# Tuning a nanobody against CimA

The target is the pyruvate carboxyltransferase domain of CimA, a putative (R)-citramalate synthase from *Methanopyrus kandleri*.

Target sequence: VRIFDTTLRDGEQTPGVALTPEEKLRIARKLDEIGVDTIEAGFAAASEGELKAIRRIAREELDAEVCSMARMVKGDVDAAVEAEADAVHIVVPTSEVHVKKKLRMDREEVLERAREVVEYARDHGLTVEISTEDGTRTELEYLYEVFDACLEAGAERLGYNDTVGVMAPEGMFLAVKKLRERVGEDVILSVHCHDDFGMATANTVAAVRAGARQVHVTVNGIGERAGNAALEEVVVVLEELYGVDTGIRTERLT

Starting nanobody, numbered sequentially along the chain: QVQLVESGGGLVQAGGSLRLSCAASGRSFSIFTMGWFRQAPGKERESVAAIRPGGRRTHYADSVKGRFTISRDNSKNTVYLQMNSLKPEDTAVYYCAASDRGRLLGEENYQYWGQGTQVTVSS

Computed backbone of the complex, before any changes:
Amino acid sequence: VRIFDTTLRDGEQTPGVALTPEEKLRIARKLDEIGVDTIEAGFAAASEGELKAIRRIAREELDAEVCSMARMVKGDVDAAVEAEADAVHIVVPTSEVHVKKKLRMDREEVLERAREVVEYARDHGLTVEISTEDGTRTELEYLYEVFDACLEAGAERLGYNDTVGVMAPEGMFLAVKKLRERVGEDVILSVHCHDDFGMATANTVAAVRAGARQVHVTVNGIGERAGNAALEEVVVVLEELYGVDTGIRTERLT
Amino acid sequence: QVQLVESGGGLVQAGGSLRLSCAASGRSFSIFTMGWFRQAPGKERESVAAIRPGGRRTHYADSVKGRFTISRDNSKNTVYLQMNSLKPEDTAVYYCAASDRGRLLGEENYQYWGQGTQVTVSS
Repeated sequence: VRIFDTTLRDGEQTPGVALTPEEKLRIARKLDEIGVDTIEAGFAAASEGELKAIRRIAREELDAEVCSMARMVKGDVDAAVEAEADAVHIVVPTSEVHVKKKLRMDREEVLERAREVVEYARDHGLTVEISTEDGTRTELEYLYEVFDACLEAGAERLGYNDTVGVMAPEGMFLAVKKLRERVGEDVILSVHCHDDFGMATANTVAAVRAGARQVHVTVNGIGERAGNAALEEVVVVLEELYGVDTGIRTERLT
Repeated sequence: QVQLVESGGGLVQAGGSLRLSCAASGRSFSIFTMGWFRQAPGKERESVAAIRPGGRRTHYADSVKGRFTISRDNSKNTVYLQMNSLKPEDTAVYYCAASDRGRLLGEENYQYWGQGTQVTVSS
């Protein structure tokens, strides 16, 4: 199972958290040392300062993949390229509320924009992960269309997000199992679980059991609102209770 | 399941060039980090070069920097190693490897391995 750490992006969105560039670099080095697969180092398009912070991390020549978040716009991908990121994480809003109210688009426009931006990122040599913002409040038939479009466009990883933290483990298991059956065995399914009902770790583990092969985590579970699945908890549960290899050097978590 | 088959090895004079290819079977090639490793007689297997799925990020061992170039063609499910200015010290069995992990270094990160191709550099 791949470990995708978003401490430096989602984790920094915790109220009261503001990291200096030097602190971000130290955290990135530590995450690399403990063996995470991907470090989401920030959102390059948010500001010139964010872009430069990501570039400093990318130039460290870490063993882990360095990722920048992006929206469904080519300009955000351009920022990730300028930041020298290895990968881009494109957020695809899929719930009716987000699509109609925030983006003022219909669902077909979302599909075409996602396809276009994924192709653009691939053409620039980035590894592409997409995630389905508010995916747990989106019907599966539409998620199938989103996943199909993004796979055809060249995405390597497909994310199912419980953005508002409302999923239960049984529901997460069923949804991920259906998504795995839809997309086959040759793609990396990923999950991003928030902790608003205190279930982020349990939901993450349920997703892995159902066929997810990447998990989004933060150090100590920090993040928006109630936070994210905690790196320390997820790794220990997966390895000790389920015998799942995460590649994390657990002796270095202390 | 992924199968990896190397080709392009052989005997070459010092200062010469070879291009190794590694063909992957399976639809999942595009998700893999690809690596080249080598093992000389009586020595441990070592990393030579690695390339991420997107093709932007590469890594090279210090002993081959400036002489070797890794590349990939996802449409052909193939990774390449262009080896220039070959030295007798480059004589080894070269292995292609694939990983679905995000890490470039260390053979422990690679799950799939080819059978290897011999490269012999004569003086």

Every structure and binding outcome here is a computed prediction, not a measurement.

## 1. How does D100P/L104N stack up against the starting design in predicted binding?

Far behind it. Both CDR3 positions keep their backbone hydrogen bonds, 100 to the target's Arg2 and 104 to its Asp63, so the contacts don't explain the drop. The starting design remains the template, the best design so far.

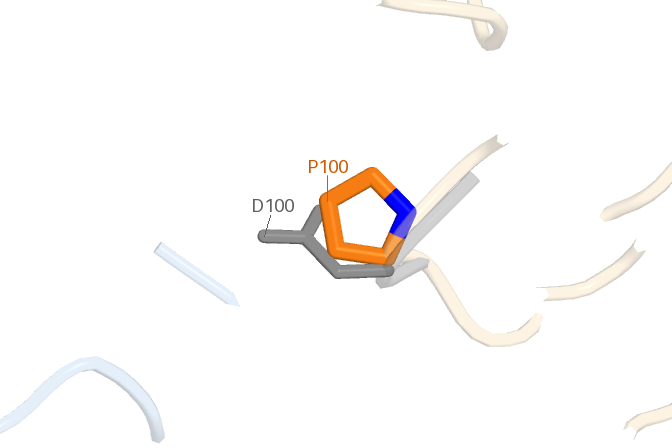
D100P, with no target residue near enough to draw; close-ups show old side chains in gray, new ones in orange and target residues in blue. Here and below, any dashes link polar atoms that lie close in one sampled model; some don't hold up in repeat predictions, and the text doesn't count them.

## 2. Is the binder improved by G102E/L105R?

It appears not; predicted binding falls sharply. In CDR3, Glu102 forms salt bridges with the target's Arg2 and Arg157, but sits near its like-charged Glu65 and loses glycine's backbone hydrogen bonds to Asp37 and Glu65. Arg105 keeps a backbone bond to target Asp63 but loses leucine's packing there. Either substitution could be responsible.

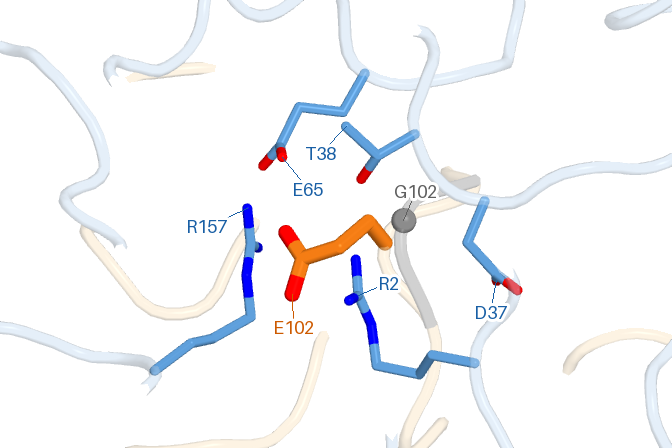
G102E with target Arg2, Asp37, Glu65 and Arg157.

## 3. How does R101N/L104H fare against the template?

Far worse, by prediction. The binder's Arg101 had formed a salt bridge with target Asp37 and hydrogen-bonded to the Thr246 backbone. Losing that charge may matter, but the variant cannot be placed reliably on the target, so its contacts are unknown.

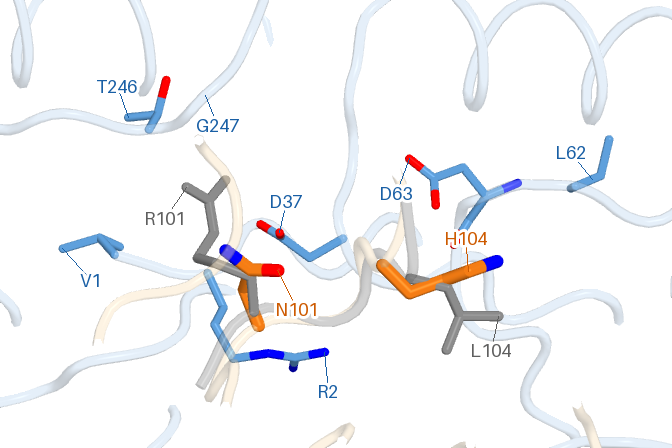
R101N/L104H with target Asp37, Asp63 and Thr246.

## 4. Will the target be bound less tightly after R52Q/R56M?

No, about as tightly in the model. In CDR2, Gln52 still rests against target Glu65 and Asp86, without arginine's salt bridge to Asp86 or its bonds to the target backbone. Met56 touches target Gly125 but loses the bond to His124. These arginines seem replaceable, though the template keeps them.

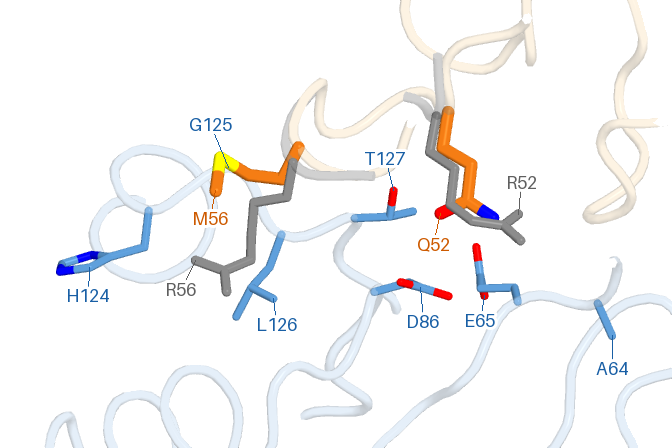
R52Q/R56M with target Glu65, Asp86, His124 and Gly125.

## 5. Where does L105R/G106R stand against the template in predicted binding?

Roughly level. Arg105 adds a hydrogen bond to the backbone of target Glu61 and keeps its Asp63 contacts. Arg106, replacing a glycine with no stable contact, brings positive charge near target Arg249. Gain and repulsion may cancel, and the template stands.

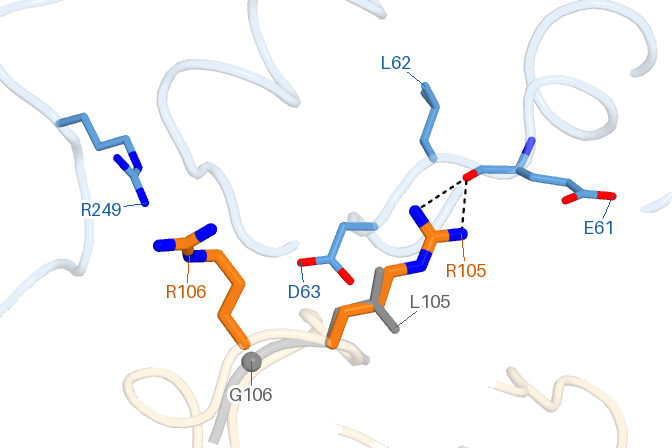
L105R/G106R with target Glu61, Asp63 and Arg249.

## 6. Does R101S/L104F improve the binder?

Apparently not; predicted binding worsens. Ser101 offers target Asp37 a hydrogen bond in place of a salt bridge and no longer reaches Thr246. Phe104 adds packing against target Asp63. The lost charge is the likelier culprit, since both variants lacking Arg101 do poorly.

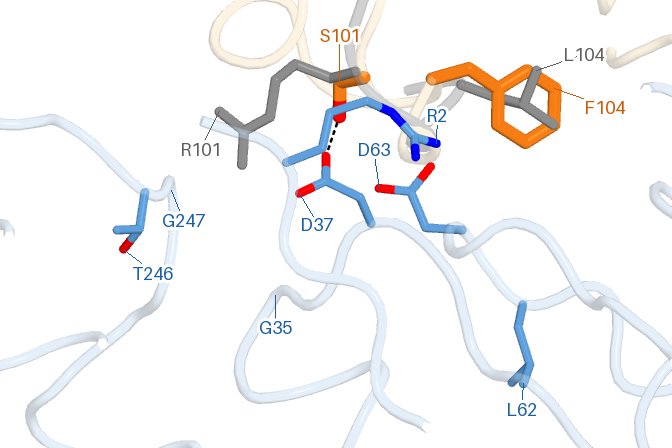
R101S/L104F with target Asp37, Asp63 and Thr246.

## 7. How does S28H/R103N fare against the target?

It is predicted to fare far worse. In CDR1, His28 touches target Asp186 just as serine did. In CDR3, Arg103 had bridged the target's Asp32 and Asp63 and hydrogen-bonded to the backbone of Asp32 and Val36. Short, neutral Asn103 merely lies against Asp63, which probably accounts for the loss.

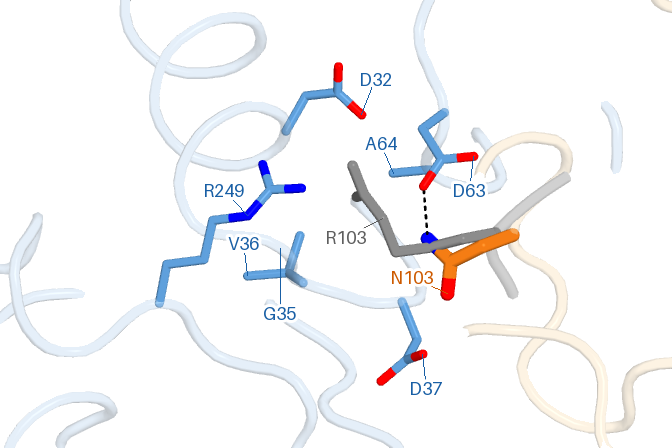
R103N with target Asp32, Val36 and Asp63.

## 8. Will S30Y/G54N loosen the hold on the target?

No, predicted binding is about the same. Both original residues only graze the target. Tyr30 in CDR1 now leans on target Glu156, and Asn54 in CDR2 hydrogen-bonds to the Gly125 backbone. The extra contact brings no evident benefit, so neither is kept.

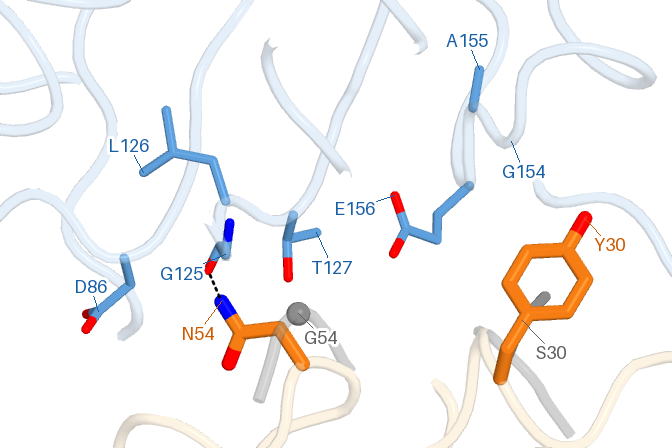
S30Y/G54N with target Gly125 and Glu156.

## 9. How does I31R/L104F stack up against the template?

Ahead of it in predicted binding. Arg31 in CDR1 preserves isoleucine's packing against target Glu156 and Ile188, and adds a salt bridge and a hydrogen bond with Asp186. Phe104 again lies against target Asp63, this time with Arg101 intact. Positive charge plausibly suits these acidic neighbors, though either substitution may contribute. Both enter the template.

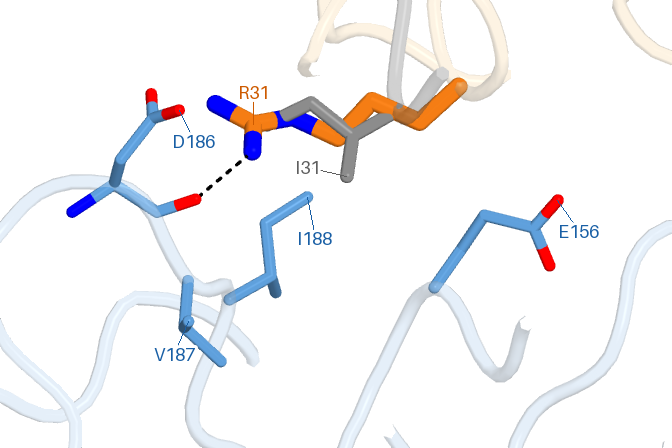
I31R with target Glu156, Asp186 and Ile188.

## 10. Is the new template improved by P53S/G102Y?

It appears not; predicted binding drops steeply. Ser53 in CDR2, like proline, scarcely meets the target. Tyr102 settles against target Ala64, Glu65 and Asp86, while glycine's backbone bonds disappear. The bulky ring may shift the fit, as the binder's Arg31 also loses its salt bridge to target Asp186.

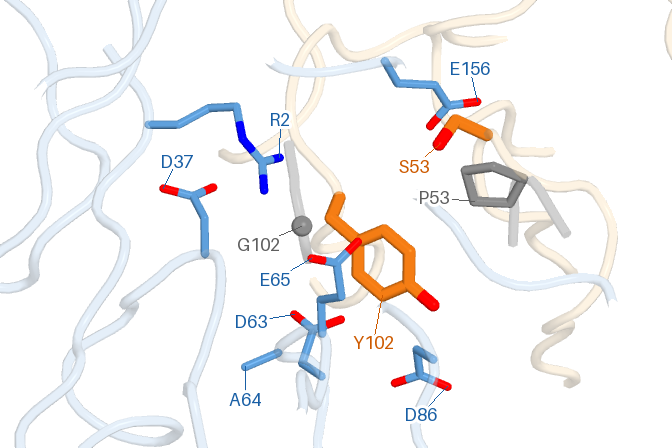
P53S/G102Y with target Ala64, Glu65 and Asp86.

## 11. How does P53L/G54Q fare compared with the template?

Much worse in the prediction. Leu53 makes fuller contact with target Thr127, while Gln54 only brushes the surface. The binder's Arg56 and Arg57 lose bonds to the backbone of target Ala85 and Ala64. Both trials replacing Pro53 go badly, hinting that proline holds CDR2 in shape, though neither isolates it.

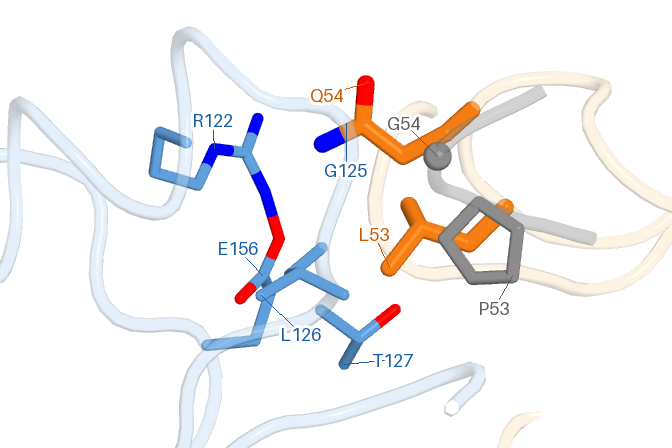
P53L/G54Q with target Gly125, Leu126 and Thr127.

## 12. Will the target be bound less tightly after T33N/G102E?

No, more tightly, the model predicts. Position 33 in CDR1 makes no lasting contact before or after. Glu102 trades glycine's backbone bonds for salt bridges to Arg2 and Arg157, on the target's strands, despite nearby Asp37. The binder's Ser30 gains a hydrogen bond to target Arg122, while Arg31 lets go of Asp186.

Glu102 made the same bridges in trial 2, so its value seems to depend on the surrounding sequence. Both substitutions join the template.

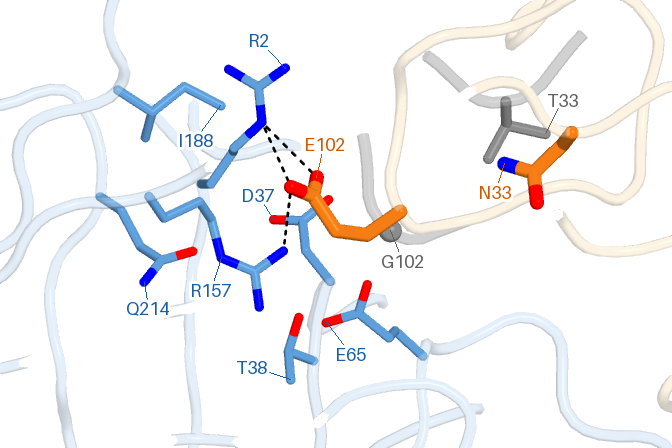
T33N/G102E with target Arg2, Asp37, Glu65 and Arg157.

## 13. How does R27I/L105K compare with the template in predicted binding?

It comes out ahead. Position 27 in CDR1 initially had a salt bridge to target Asp186, but by now neither arginine nor isoleucine holds a contact. Lys105 retains leucine's contacts with target Asp63 and reaches the Glu61 backbone. A long, positive side chain may suit this acidic loop, although Arg105 made the same bond in trial 5 without a net gain. Both substitutions are carried forward.

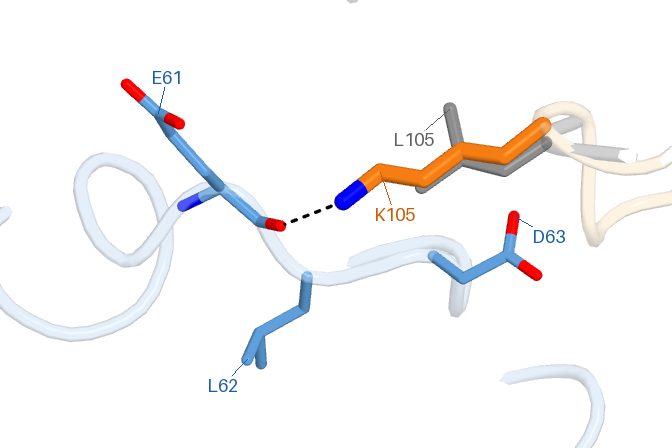
L105K with target Glu61, Leu62 and Asp63.

## 14. Is the binder improved by E102G/K105I?

It appears not; predicted binding is far weaker. Gly102 recovers its backbone bonds to target Asp37 and Glu65 but gives up the bridges to Arg2 and Arg157. Ile105 stays against target Asp63 but cannot bond to Glu61. The binder's Asp100 also loses a salt bridge it had acquired with target Arg2. The restored backbone bonds seem poor compensation.

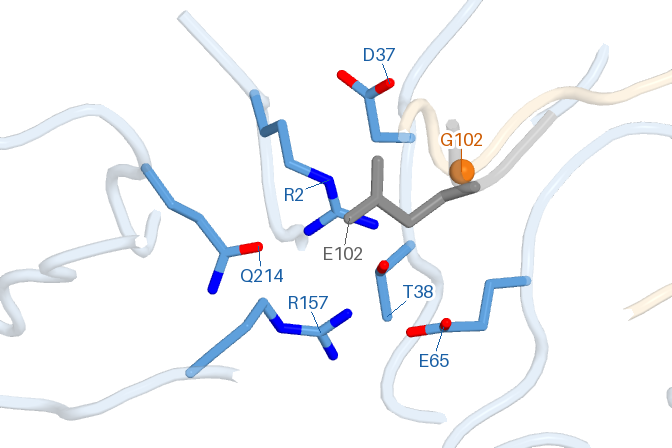
E102G with target Arg2, Asp37, Glu65 and Arg157.

## 15. How does S30P/D100Y fare against the target?

Worse than the template, by prediction. Pro30 lacks the hydroxyl that let serine bond to Arg122 on a target helix. Tyr100 only skims target Arg2, where aspartate had a salt bridge and a backbone hydrogen bond. Either loss could explain the decline.

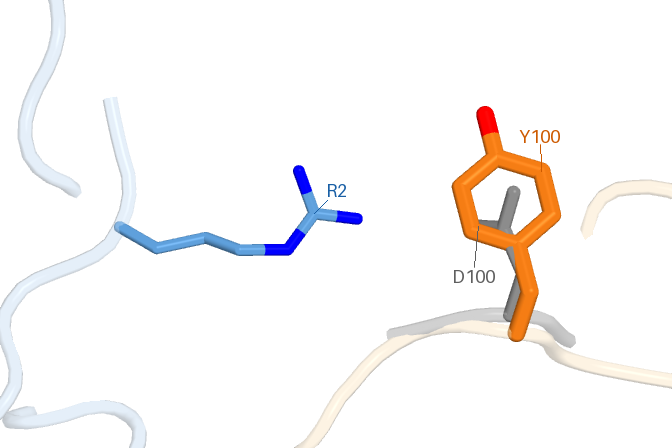
D100Y with target Arg2.

## 16. Will R31W/E102Y weaken binding?

Yes, greatly, according to the model. Trp31 still lies against target Glu156 but loses arginine's hydrogen bond to the Gly154 backbone. Tyr102 contacts target Arg2, Asp37 and Glu65 and hydrogen-bonds to Arg157, yet cannot form salt bridges. Aromatic bulk appears a poor replacement for this pair of charges.

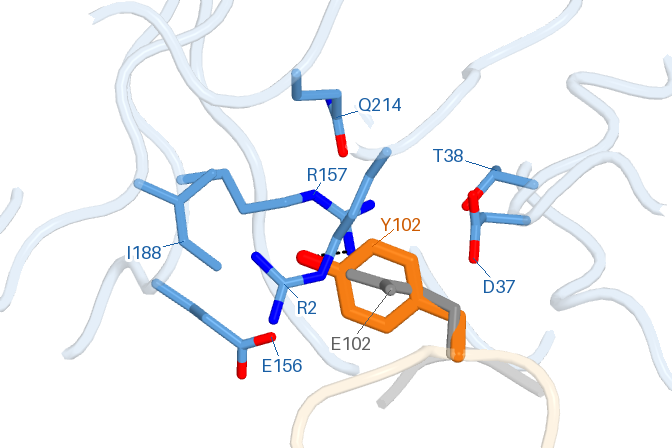
E102Y with target Arg2, Asp37 and Arg157.

## 17. How does R31I/E102G stack up against the template?

Behind it in predicted binding. Both positions return to their starting residues. Ile31 touches target Glu156 without bonding to Gly154, and Gly102 bonds to the Asp37 backbone without bridging Arg2 and Arg157. Every trial that removes Glu102 loses ground, which supports its role here, though each also changes another residue.

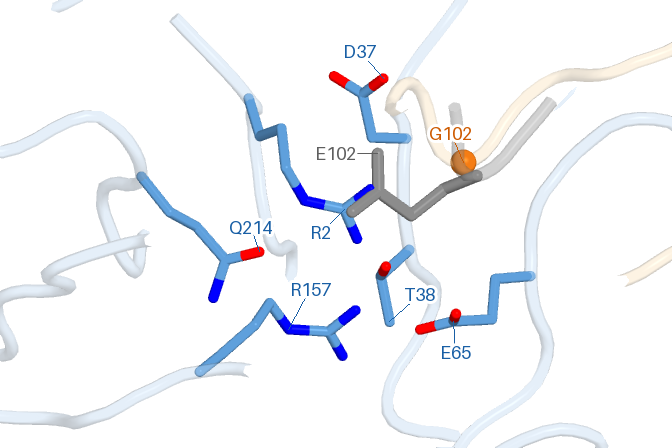
E102G with target Arg2, Asp37, Glu65 and Arg157.

## What this target wants

The best design comes from trial 13. It carries R27I/I31R/T33N/G102E/L104F/L105K and is predicted to bind far better than the start, with a confidently modeled interface.

Final sequence: QVQLVESGGGLVQAGGSLRLSCAASGISFSRFNMGWFRQAPGKERESVAAIRPGGRRTHYADSVKGRFTISRDNSKNTVYLQMNSLKPEDTAVYYCAASDRERFKGEENYQYWGQGTQVTVSS

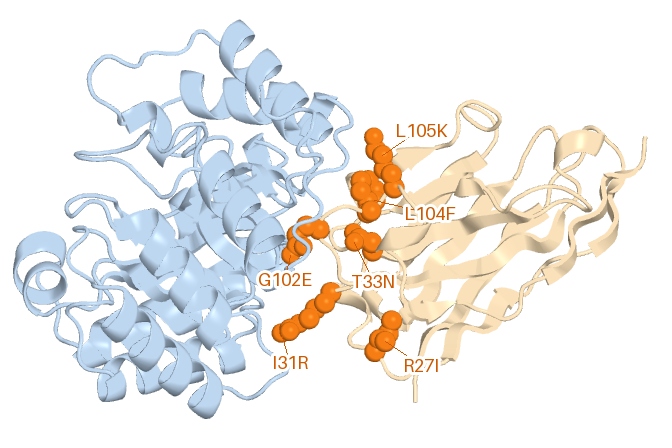
The final complex, with the target in pale blue, the binder in pale orange and side chains that differ from the start as orange spheres.

The predictions favor a CDR3 whose charges complement the target's. On the acidic side, that means Arg101 for target Asp37, Arg103 for Asp32 and Asp63, and lysine at 105 along the Glu61–Asp63 loop, with Phe104 packed beside it. On the basic side, it means Asp100 for target Arg2 and, in this background, Glu102 for Arg2 and Arg157.

In CDR1, the favored design has Ser30 bonding to target Arg122 and Arg31 beside Gly154 and Glu156. In CDR2, it keeps Arg57 paired with target Asp86, while Arg52 and Arg56 look more flexible in what they accept.

The predictions argue against short, neutral residues at 101 or 103, tyrosine at 102, and replacing Asp100 or Pro53. Because substitutions always came in pairs, each single-position preference remains an inference.